Client: The target is the polymerase beta nucleotidyltransferase domain-containing protein from Candidatus Gribaldobacteria.

Target sequence: MVMNLKINKGKIKEIAQKYNLEMVLLFGSQVNGRTKPDSDIDIAYSAQKLLSTDEKIGLNNELCDLFHKDIVDQVDIRNANPLLLHEISTNSQLLFGKEIDYIKFRTRAFRVFIDSESLFKLKESLIKKRQKFLSEMIYAK

Starting minibinder: PSDLTDDELRRIASRMNVEELEAYLFEQMAEMRAERRAAGPEEAAEIRRKEDRFIEIFQDELERAVEEREAQ

Structure prediction before any mutation:
């Protein structure tokens, strides 16, 4: 991780248990090191069952209190569009949850991303990967 | 990996640590996706079934490898 926000792991665990969350991720500007002093906090979560509107409001209040912020952007991973899922999967820090669940999330997010990527972007990405692979095979003696 | 049996896939996976398994999984998913997009409908459906099976096997092996690392 490029940026470390000081995070009370005990409090994160308490919040996750209260709302039956399986996984909590910090993502966005706080992870990639492009923060301003007053940058927003971006939190992604996965829950065993969908949270009600009242539960989402309560969760947000607890996250705002935890991070001492007026605004925390929270997203249920199940509701994120493919571009947002990709950003979360590639620019995140696991705050709570099992490592295997995080890996499974990143696998699914990658699959969704490559399935929705335009044909041109996918072709360009594969050409670069094949060129790298072939270069490594040629020079990997 | 579309030519490999389940047993062959598990044997390959058993030689890898968590980081190697994850890297190989993502690499192979991208390659199988490219093959599927280049194929006709019937071949693409078969590649998709093989891709689904490959992911299932490697996620099982990833879970085993993570558990083994945590037990140490």
């Amino acid at each position: 991780m490029v940026m470390n926000l000081k995070i009370n792991k005990g409090k994160i665990k308490e919040i996750a248990q209260k709302y039956n969350l399986e996984m909590v991720l910090l993502f966005g500007s706080q992870v990639n090191g492009r923060t301003k002093p007053d940058s927003d906090i971006d939190i992604a979560y996965s829950a065993q069952k969908l949270l009600s509107t009242d539960e989402k409001i309560g969760l947000n209040n607890e996250l705002c209190d935890l991070f001492h912020k007026d605004i925390v952007d929270q997203v249920d991973i199940r509701n994120a569009n493919p571009l947002l899922l990709h950003e979360i999967s590639t620019n995140s820090q696991l705050l709570f949850g099992k490592e295997i669940d995080y890996i499974k999330f990143r696998t699914r997010a990658f699959r969704v991303f490559i399935d929705s990527e335009s044909l041109f972007k996918l072709k360009e990405s594969l050409i670069k990967k094949r060129q790298k692979f072939l270069s490594e095979m040629i020079y990997a003696k | 990996p579309s030519d490999l049996t389940d047993d062959e896939l598990r044997r390959i996976a058993s030689r890898m640590n968590v980081e190697e398994l994850e890297a190989y999984l993502f690499e192979q998913m991208a390659e199988m996706r490219a093959e599927r997009r280049a194929a006709g409908p019937e071949e693409a459906a078969e590649i998709r079934r093989k891709e689904d099976r490959f992911i299932e096997i490697f996620q099982d092996e990833l879970e085993r490898a993570v558990e083994e690392r945590e037990a140490q």

Consultant: Every structure and every effect on binding here comes from computation, not experiment.

Client: What is the verdict on histidine in place of the binder's Leu25?

Consultant: Detrimental, by prediction. The mutation swaps a hydrophobic side chain in helix 2 for a more polar ring. Neither version settles into a reliable position on the target, so contacts cannot explain the loss. The starting design remains the running best.

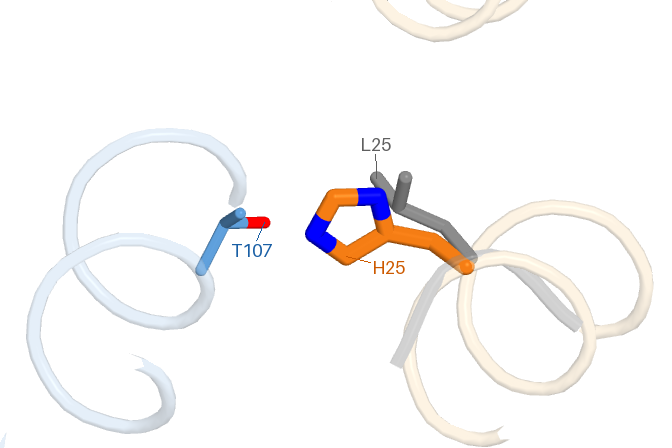
Histidine (orange) in place of the binder's Leu25 (gray), with target Thr107 (blue) and the old binder laid onto the new pose. Throughout, dashed lines are the polar contacts of just the one model drawn; a bond that most other predictions lack is treated as absent in the text.

Client: True or false: with threonine in place of Glu63, the binder no longer binds as well as the running best.

Consultant: False; it is predicted to bind about as well. Helix 3 loses a negative charge and gains a short, branched side chain, but the binder's placement is uncertain both before and after. Glu63 stays.

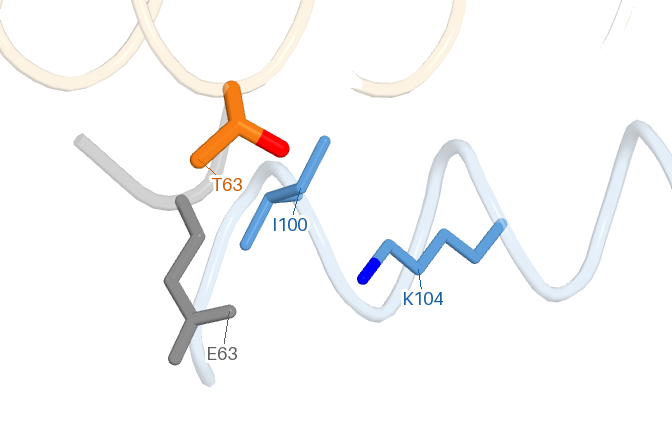
Threonine in place of the binder's Glu63, with target Ile100 and Lys104.

Client: What happens to affinity with leucine in place of the binder's Gln59?

Consultant: Predicted affinity rises sharply. The binder now has a well-defined placement, with Leu59 in helix 3 resting against target Lys104. Lysine has a long hydrocarbon stem beneath its charged tip, and leucine probably suits that surface better than a polar amide does. This mutant becomes the running best.

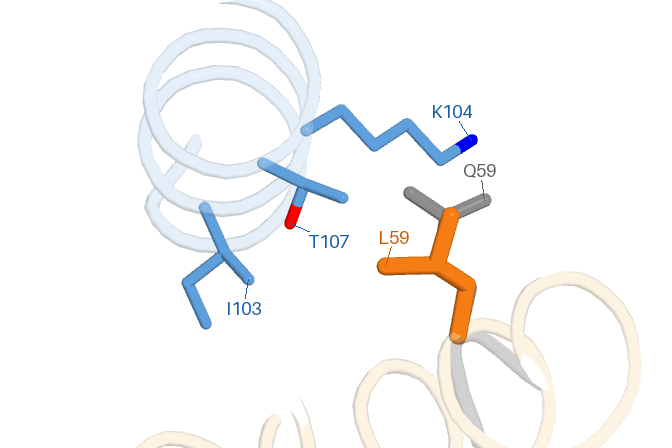
Leucine in place of the binder's Gln59, with target Ile103, Lys104 and Thr107 and the old binder overlaid on the new pose.

Client: Does lysine in place of the binder's Val66 reduce affinity?

Consultant: Yes, modelled affinity drops steeply. Val66, in helix 3, sits against target Glu99. Lysine might look like a natural partner for that acid, yet the mutant has no dependable docking position. The likely lesson is that compact hydrophobic packing matters more here than an opposite charge. Val66 is kept.

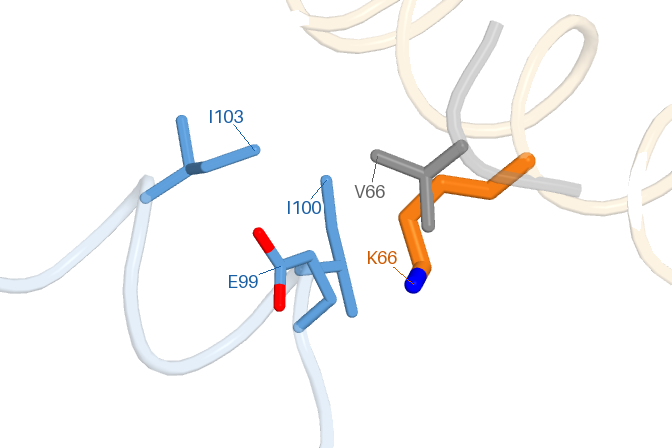
Lysine in place of the binder's Val66, with target Glu99, Ile100 and Ile103.

Client: Would the mutant with phenylalanine in place of Arg15 be a stronger or a weaker binder?

Consultant: Much weaker, the prediction says. Neither residue at this helix 1 position keeps a consistent contact with the target, so the interface offers no explanation. Trading a charge for an aromatic ring might disturb the binder itself, but that is conjecture. Arg15 stays.

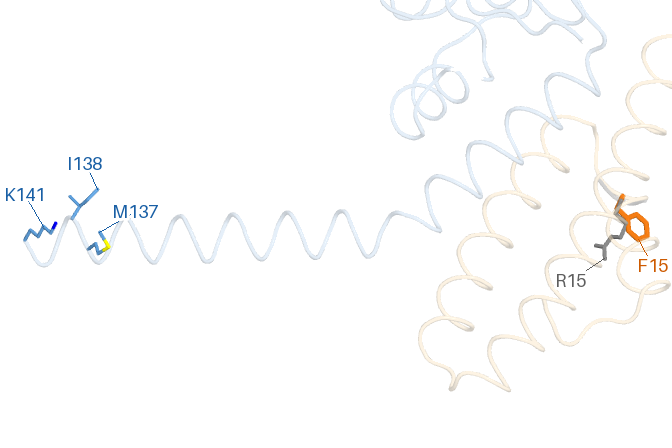
Phenylalanine in place of the binder's Arg15, with target Met137, Ile138 and Lys141.

Client: And the verdict on isoleucine in place of the binder's Met16?

Consultant: Strongly detrimental to computed binding. Met16 lies in a loop and has no lasting hold on the target, yet with isoleucine the whole placement becomes uncertain. Perhaps the loop accommodates flexible methionine better than a side chain that branches next to the backbone. The mutation is dropped.

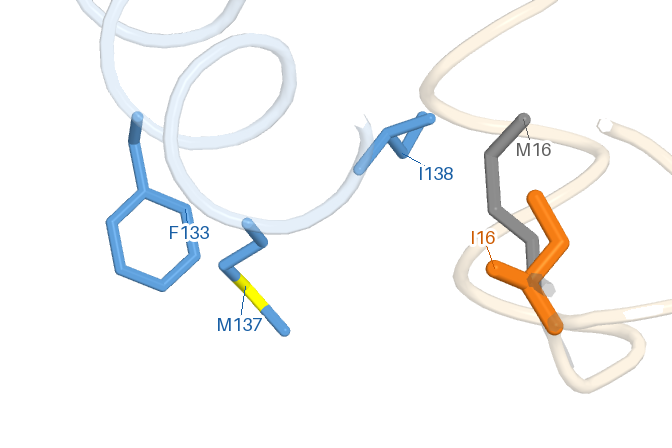
Isoleucine in place of the binder's Met16, with target Phe133, Met137 and Ile138.

Client: True or false: with lysine in place of Arg37, the binder falls short of the running best.

Consultant: False; it is predicted to bind better now. Arg37, in helix 2, only grazes target Glu117, while lysine keeps the positive charge and makes no persistent contact. No new interaction accounts for the gain. Lys37 joins Leu59 in the running best.

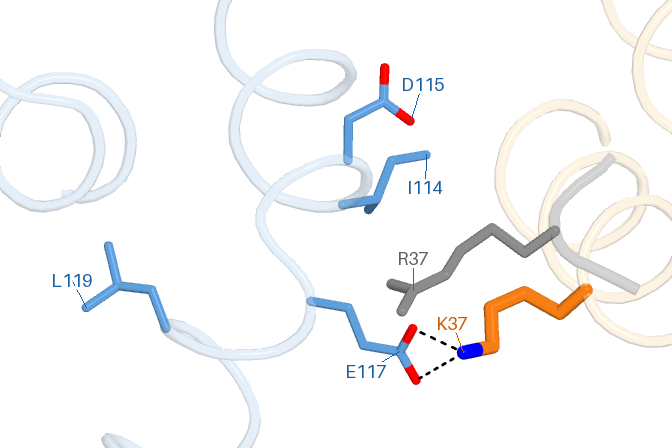
Lysine in place of the binder's Arg37, with target Ile114, Asp115, Glu117 and Leu119.

Client: What happens to affinity with lysine in place of the binder's Arg36?

Consultant: Computed affinity falls. Arg36, in helix 2, forms a salt bridge with target Asp115. Lysine preserves the bridge but brings its charge close to target Arg111. That repulsion may be the cost, and arginine's broad tip may also hold a carboxylate better. The running best keeps Arg36.

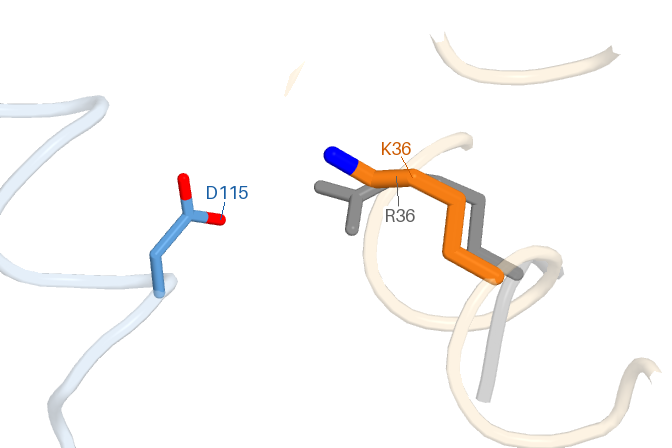
Lysine in place of the binder's Arg36, with target Asp115.

Client: Does alanine in place of the binder's Phe26 reduce affinity?

Consultant: No, predicted affinity seems steady. The ring in helix 2 lies against target Arg106, Thr107 and Phe110, whereas alanine reaches only Phe110. Meanwhile, binder Leu25 and Leu59 gain packing against target Thr107, and binder Met29 against target Arg111. Those contacts may make up for the missing ring. With no net gain, the mutation is not carried forward.

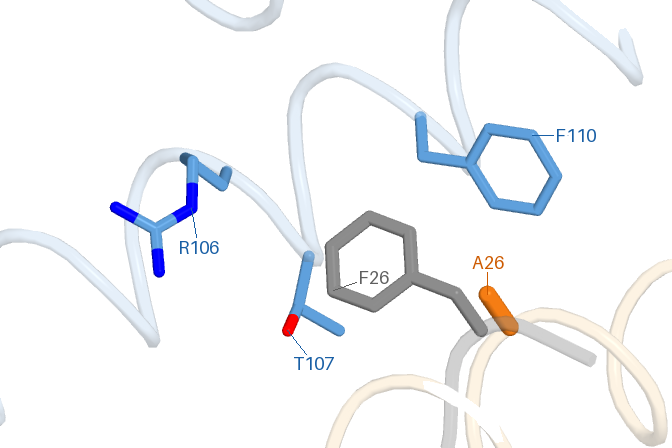
Alanine in place of the binder's Phe26, with target Arg106, Thr107 and Phe110.

Client: Would valine in place of Glu22 make the binder a stronger or a weaker candidate?

Consultant: Neither; its modelled binding is about equivalent. Glu22, in helix 2, leans on target Ile103 and forms a salt bridge with target Arg106. Valine keeps the packing and loses the bridge, while binder Ala30 gains contact with target Phe110. The bridge appears dispensable when packing is maintained. The running best is unchanged.

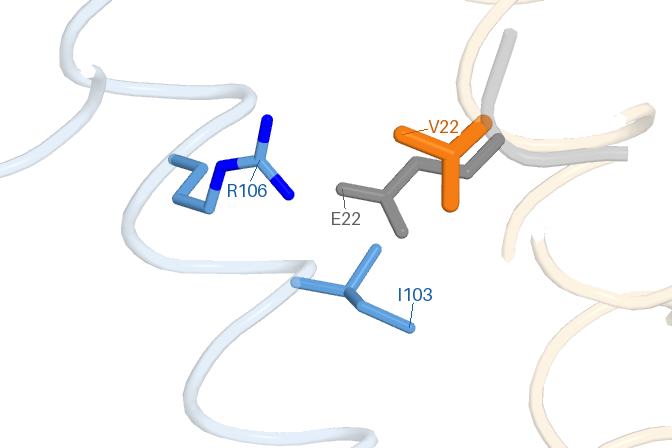
Valine in place of the binder's Glu22, with target Ile103 and Arg106.

Client: Your verdict on glycine in place of the binder's Ala30?

Consultant: Neutral, as computed. Ala30, in helix 2, just brushes target Phe110, and glycine makes similarly faint contact with target Phe110 and Ile114. The methyl group apparently adds little, and glycine's tendency to loosen helices brings no evident penalty. Ala30 remains.

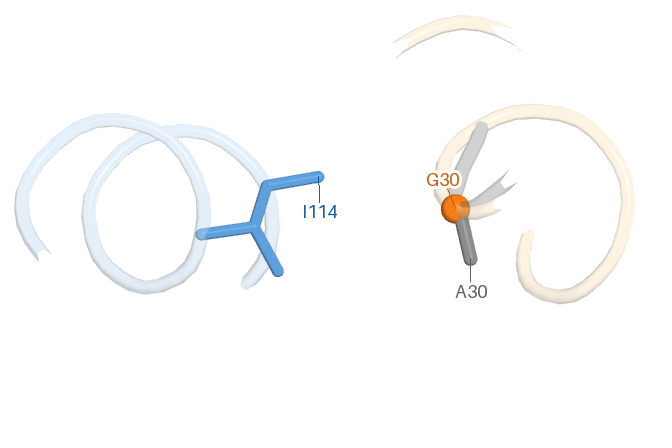
Glycine in place of the binder's Ala30, with target Ile114 and the old binder superimposed on the new pose.

Client: True or false: with histidine in place of Phe26, the binder no longer matches the running best.

Consultant: It is expected to bind better, so false if you mean a loss. This helix 2 residue gives up packing against target Arg106, but still lies against target Thr107 and Phe110 and adds a hydrogen bond to Thr107. Binder Met29 also gains contact with target Arg111. Since that happens in the neutral alanine mutant too, the likelier advantage is a ring that can both pack and hydrogen-bond. His26 enters the running best.

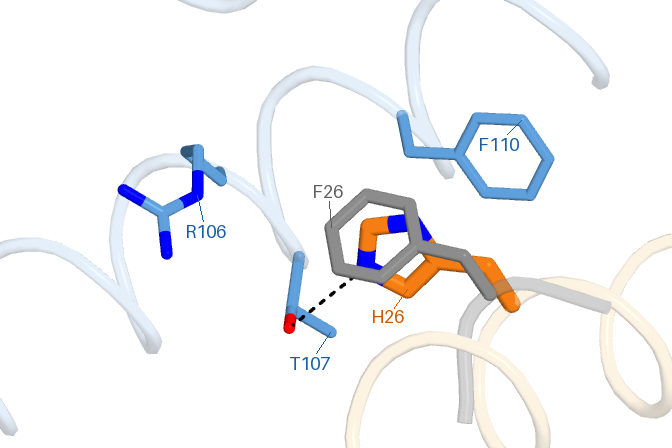
Histidine in place of the binder's Phe26, with target Arg106, Thr107 and Phe110.

Client: What happens to affinity with arginine in place of the binder's Ile12?

Consultant: It holds steady in the prediction. Going from hydrophobic to charged is a big chemical change, but neither side chain at this helix 1 site engages the target consistently, which may be why it is tolerated. Ile12 is retained.

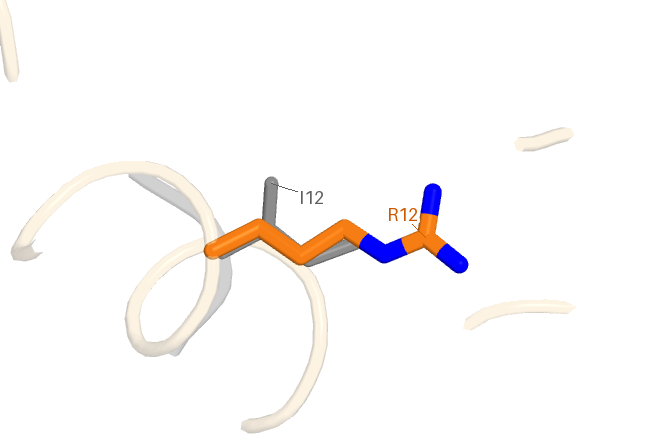
Arginine in place of the binder's Ile12, with no target residue near enough to draw.

Client: Does asparagine in place of the binder's Glu22 reduce affinity?

Consultant: Yes, computed affinity decreases. This helix 2 position loses its salt bridge to target Arg106 and now only skims target Ile103. Binder His26 also loses its hydrogen bond to target Thr107. Binder Glu19 no longer sits near the like charge of target Glu99, but any relief seems insufficient. Valine does without the bridge at no predicted cost, albeit alongside Phe26, so the lost packing and hydrogen bond are the likelier causes. Glu22 stays.

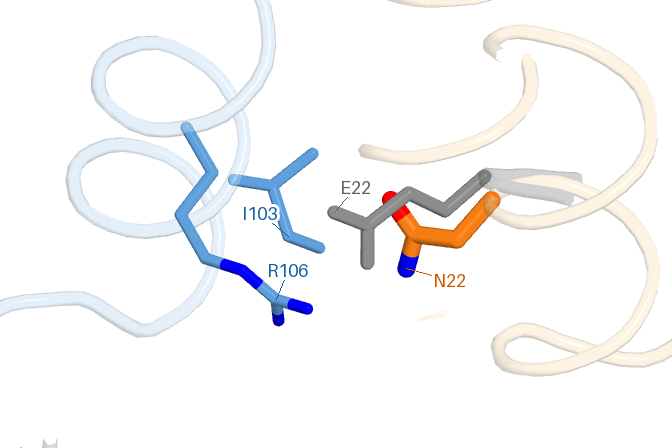
Asparagine in place of the binder's Glu22, with target Ile103 and Arg106.

Client: Would the mutant with isoleucine in place of Val18 be a stronger or a weaker binder?

Consultant: Neither; the two are predicted to be comparable. Both side chains, in helix 2, make only glancing contact with target Glu99 and Ile103. The close approach of binder Glu19 to target Glu99 disappears, but so does the packing of binder Glu22 against target Ile103, and these effects may cancel. The mutation is set aside.

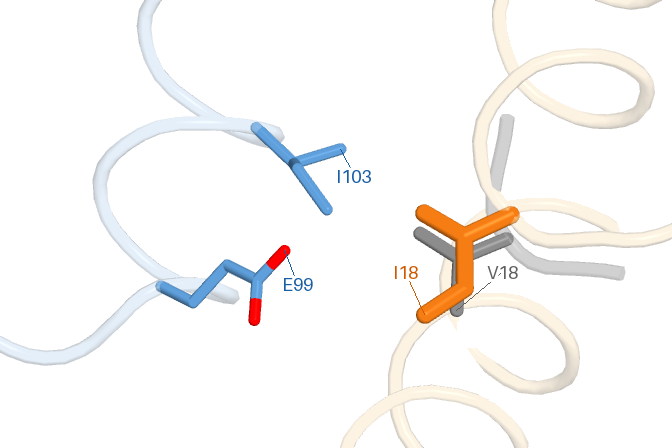
Isoleucine in place of the binder's Val18, with target Glu99 and Ile103.

Client: What is the verdict on methionine in place of the binder's Pro1?

Consultant: Neutral for modelled binding. The residue sits in the loop at the start of the chain, and neither rigid proline nor flexible methionine finds a regular partner on the target. Pro1 stays.

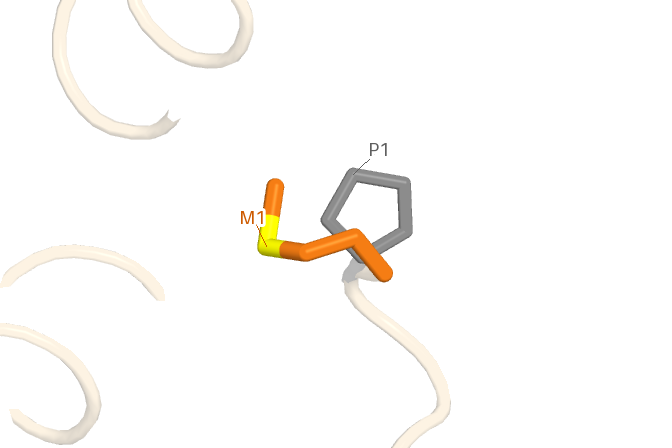
Methionine in place of the binder's Pro1, with the old binder overlaid on the new pose and no target residue close enough to draw.

Client: Which design is best overall?

Consultant: The one with histidine in place of Phe26, lysine in place of Arg37 and leucine in place of Gln59. It is predicted to bind far better than the starting design, and its interface is modelled with confidence.

Its sequence: PSDLTDDELRRIASRMNVEELEAYLHEQMAEMRAERKAAGPEEAAEIRRKEDRFIEIFLDELERAVEEREAQ

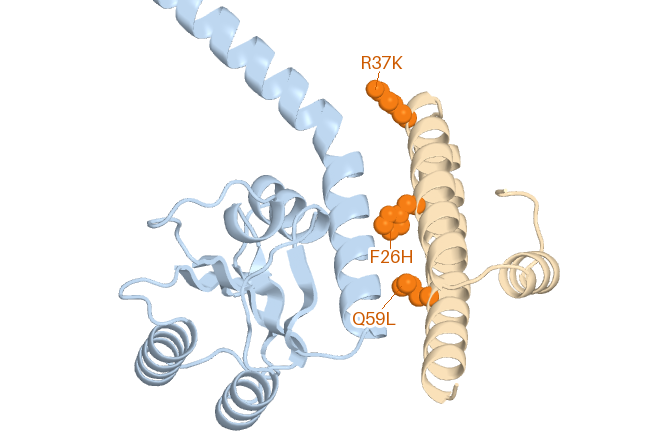
The whole final complex, with the target pale blue, the binder pale orange, and binder His26, Lys37 and Leu59 as orange spheres.

Client: So what does this target want from a binder?

Consultant: The predictions favor two helices laid along the target's helical surface from Glu99 to Ser118, with hydrophobic packing in the middle and matched charges around it.

In the binder's helix 3, they favor leucine at 59 against target Lys104 and Thr107, and compact valine at 66 against target Glu99. In helix 2, the preferred choices are histidine at 26, hydrogen-bonding to target Thr107 and resting on Phe110; a side chain at 22 that packs against target Ile103, as glutamate and valine do; and arginine at 36 for target Asp115. Lysine is preferred to arginine at 37, for reasons the contacts leave open.

Other contacts support the modelled interface, though their individual worth is not established. Binder Met29, Ile55 and Leu62 add hydrophobic packing. Binder Glu51 and Asp52 pair with target Arg111, binder Arg33 and Arg48 with target Asp115, binder Glu63 with target Lys104, and binder Arg69 with target Glu99.

The predictions argue against giving the binder lysine at 66 or 36, asparagine at 22 or, in the starting design, histidine at 25. They also strongly disfavor phenylalanine at 15 and isoleucine at 16, so a position without a lasting target contact is not necessarily free to change.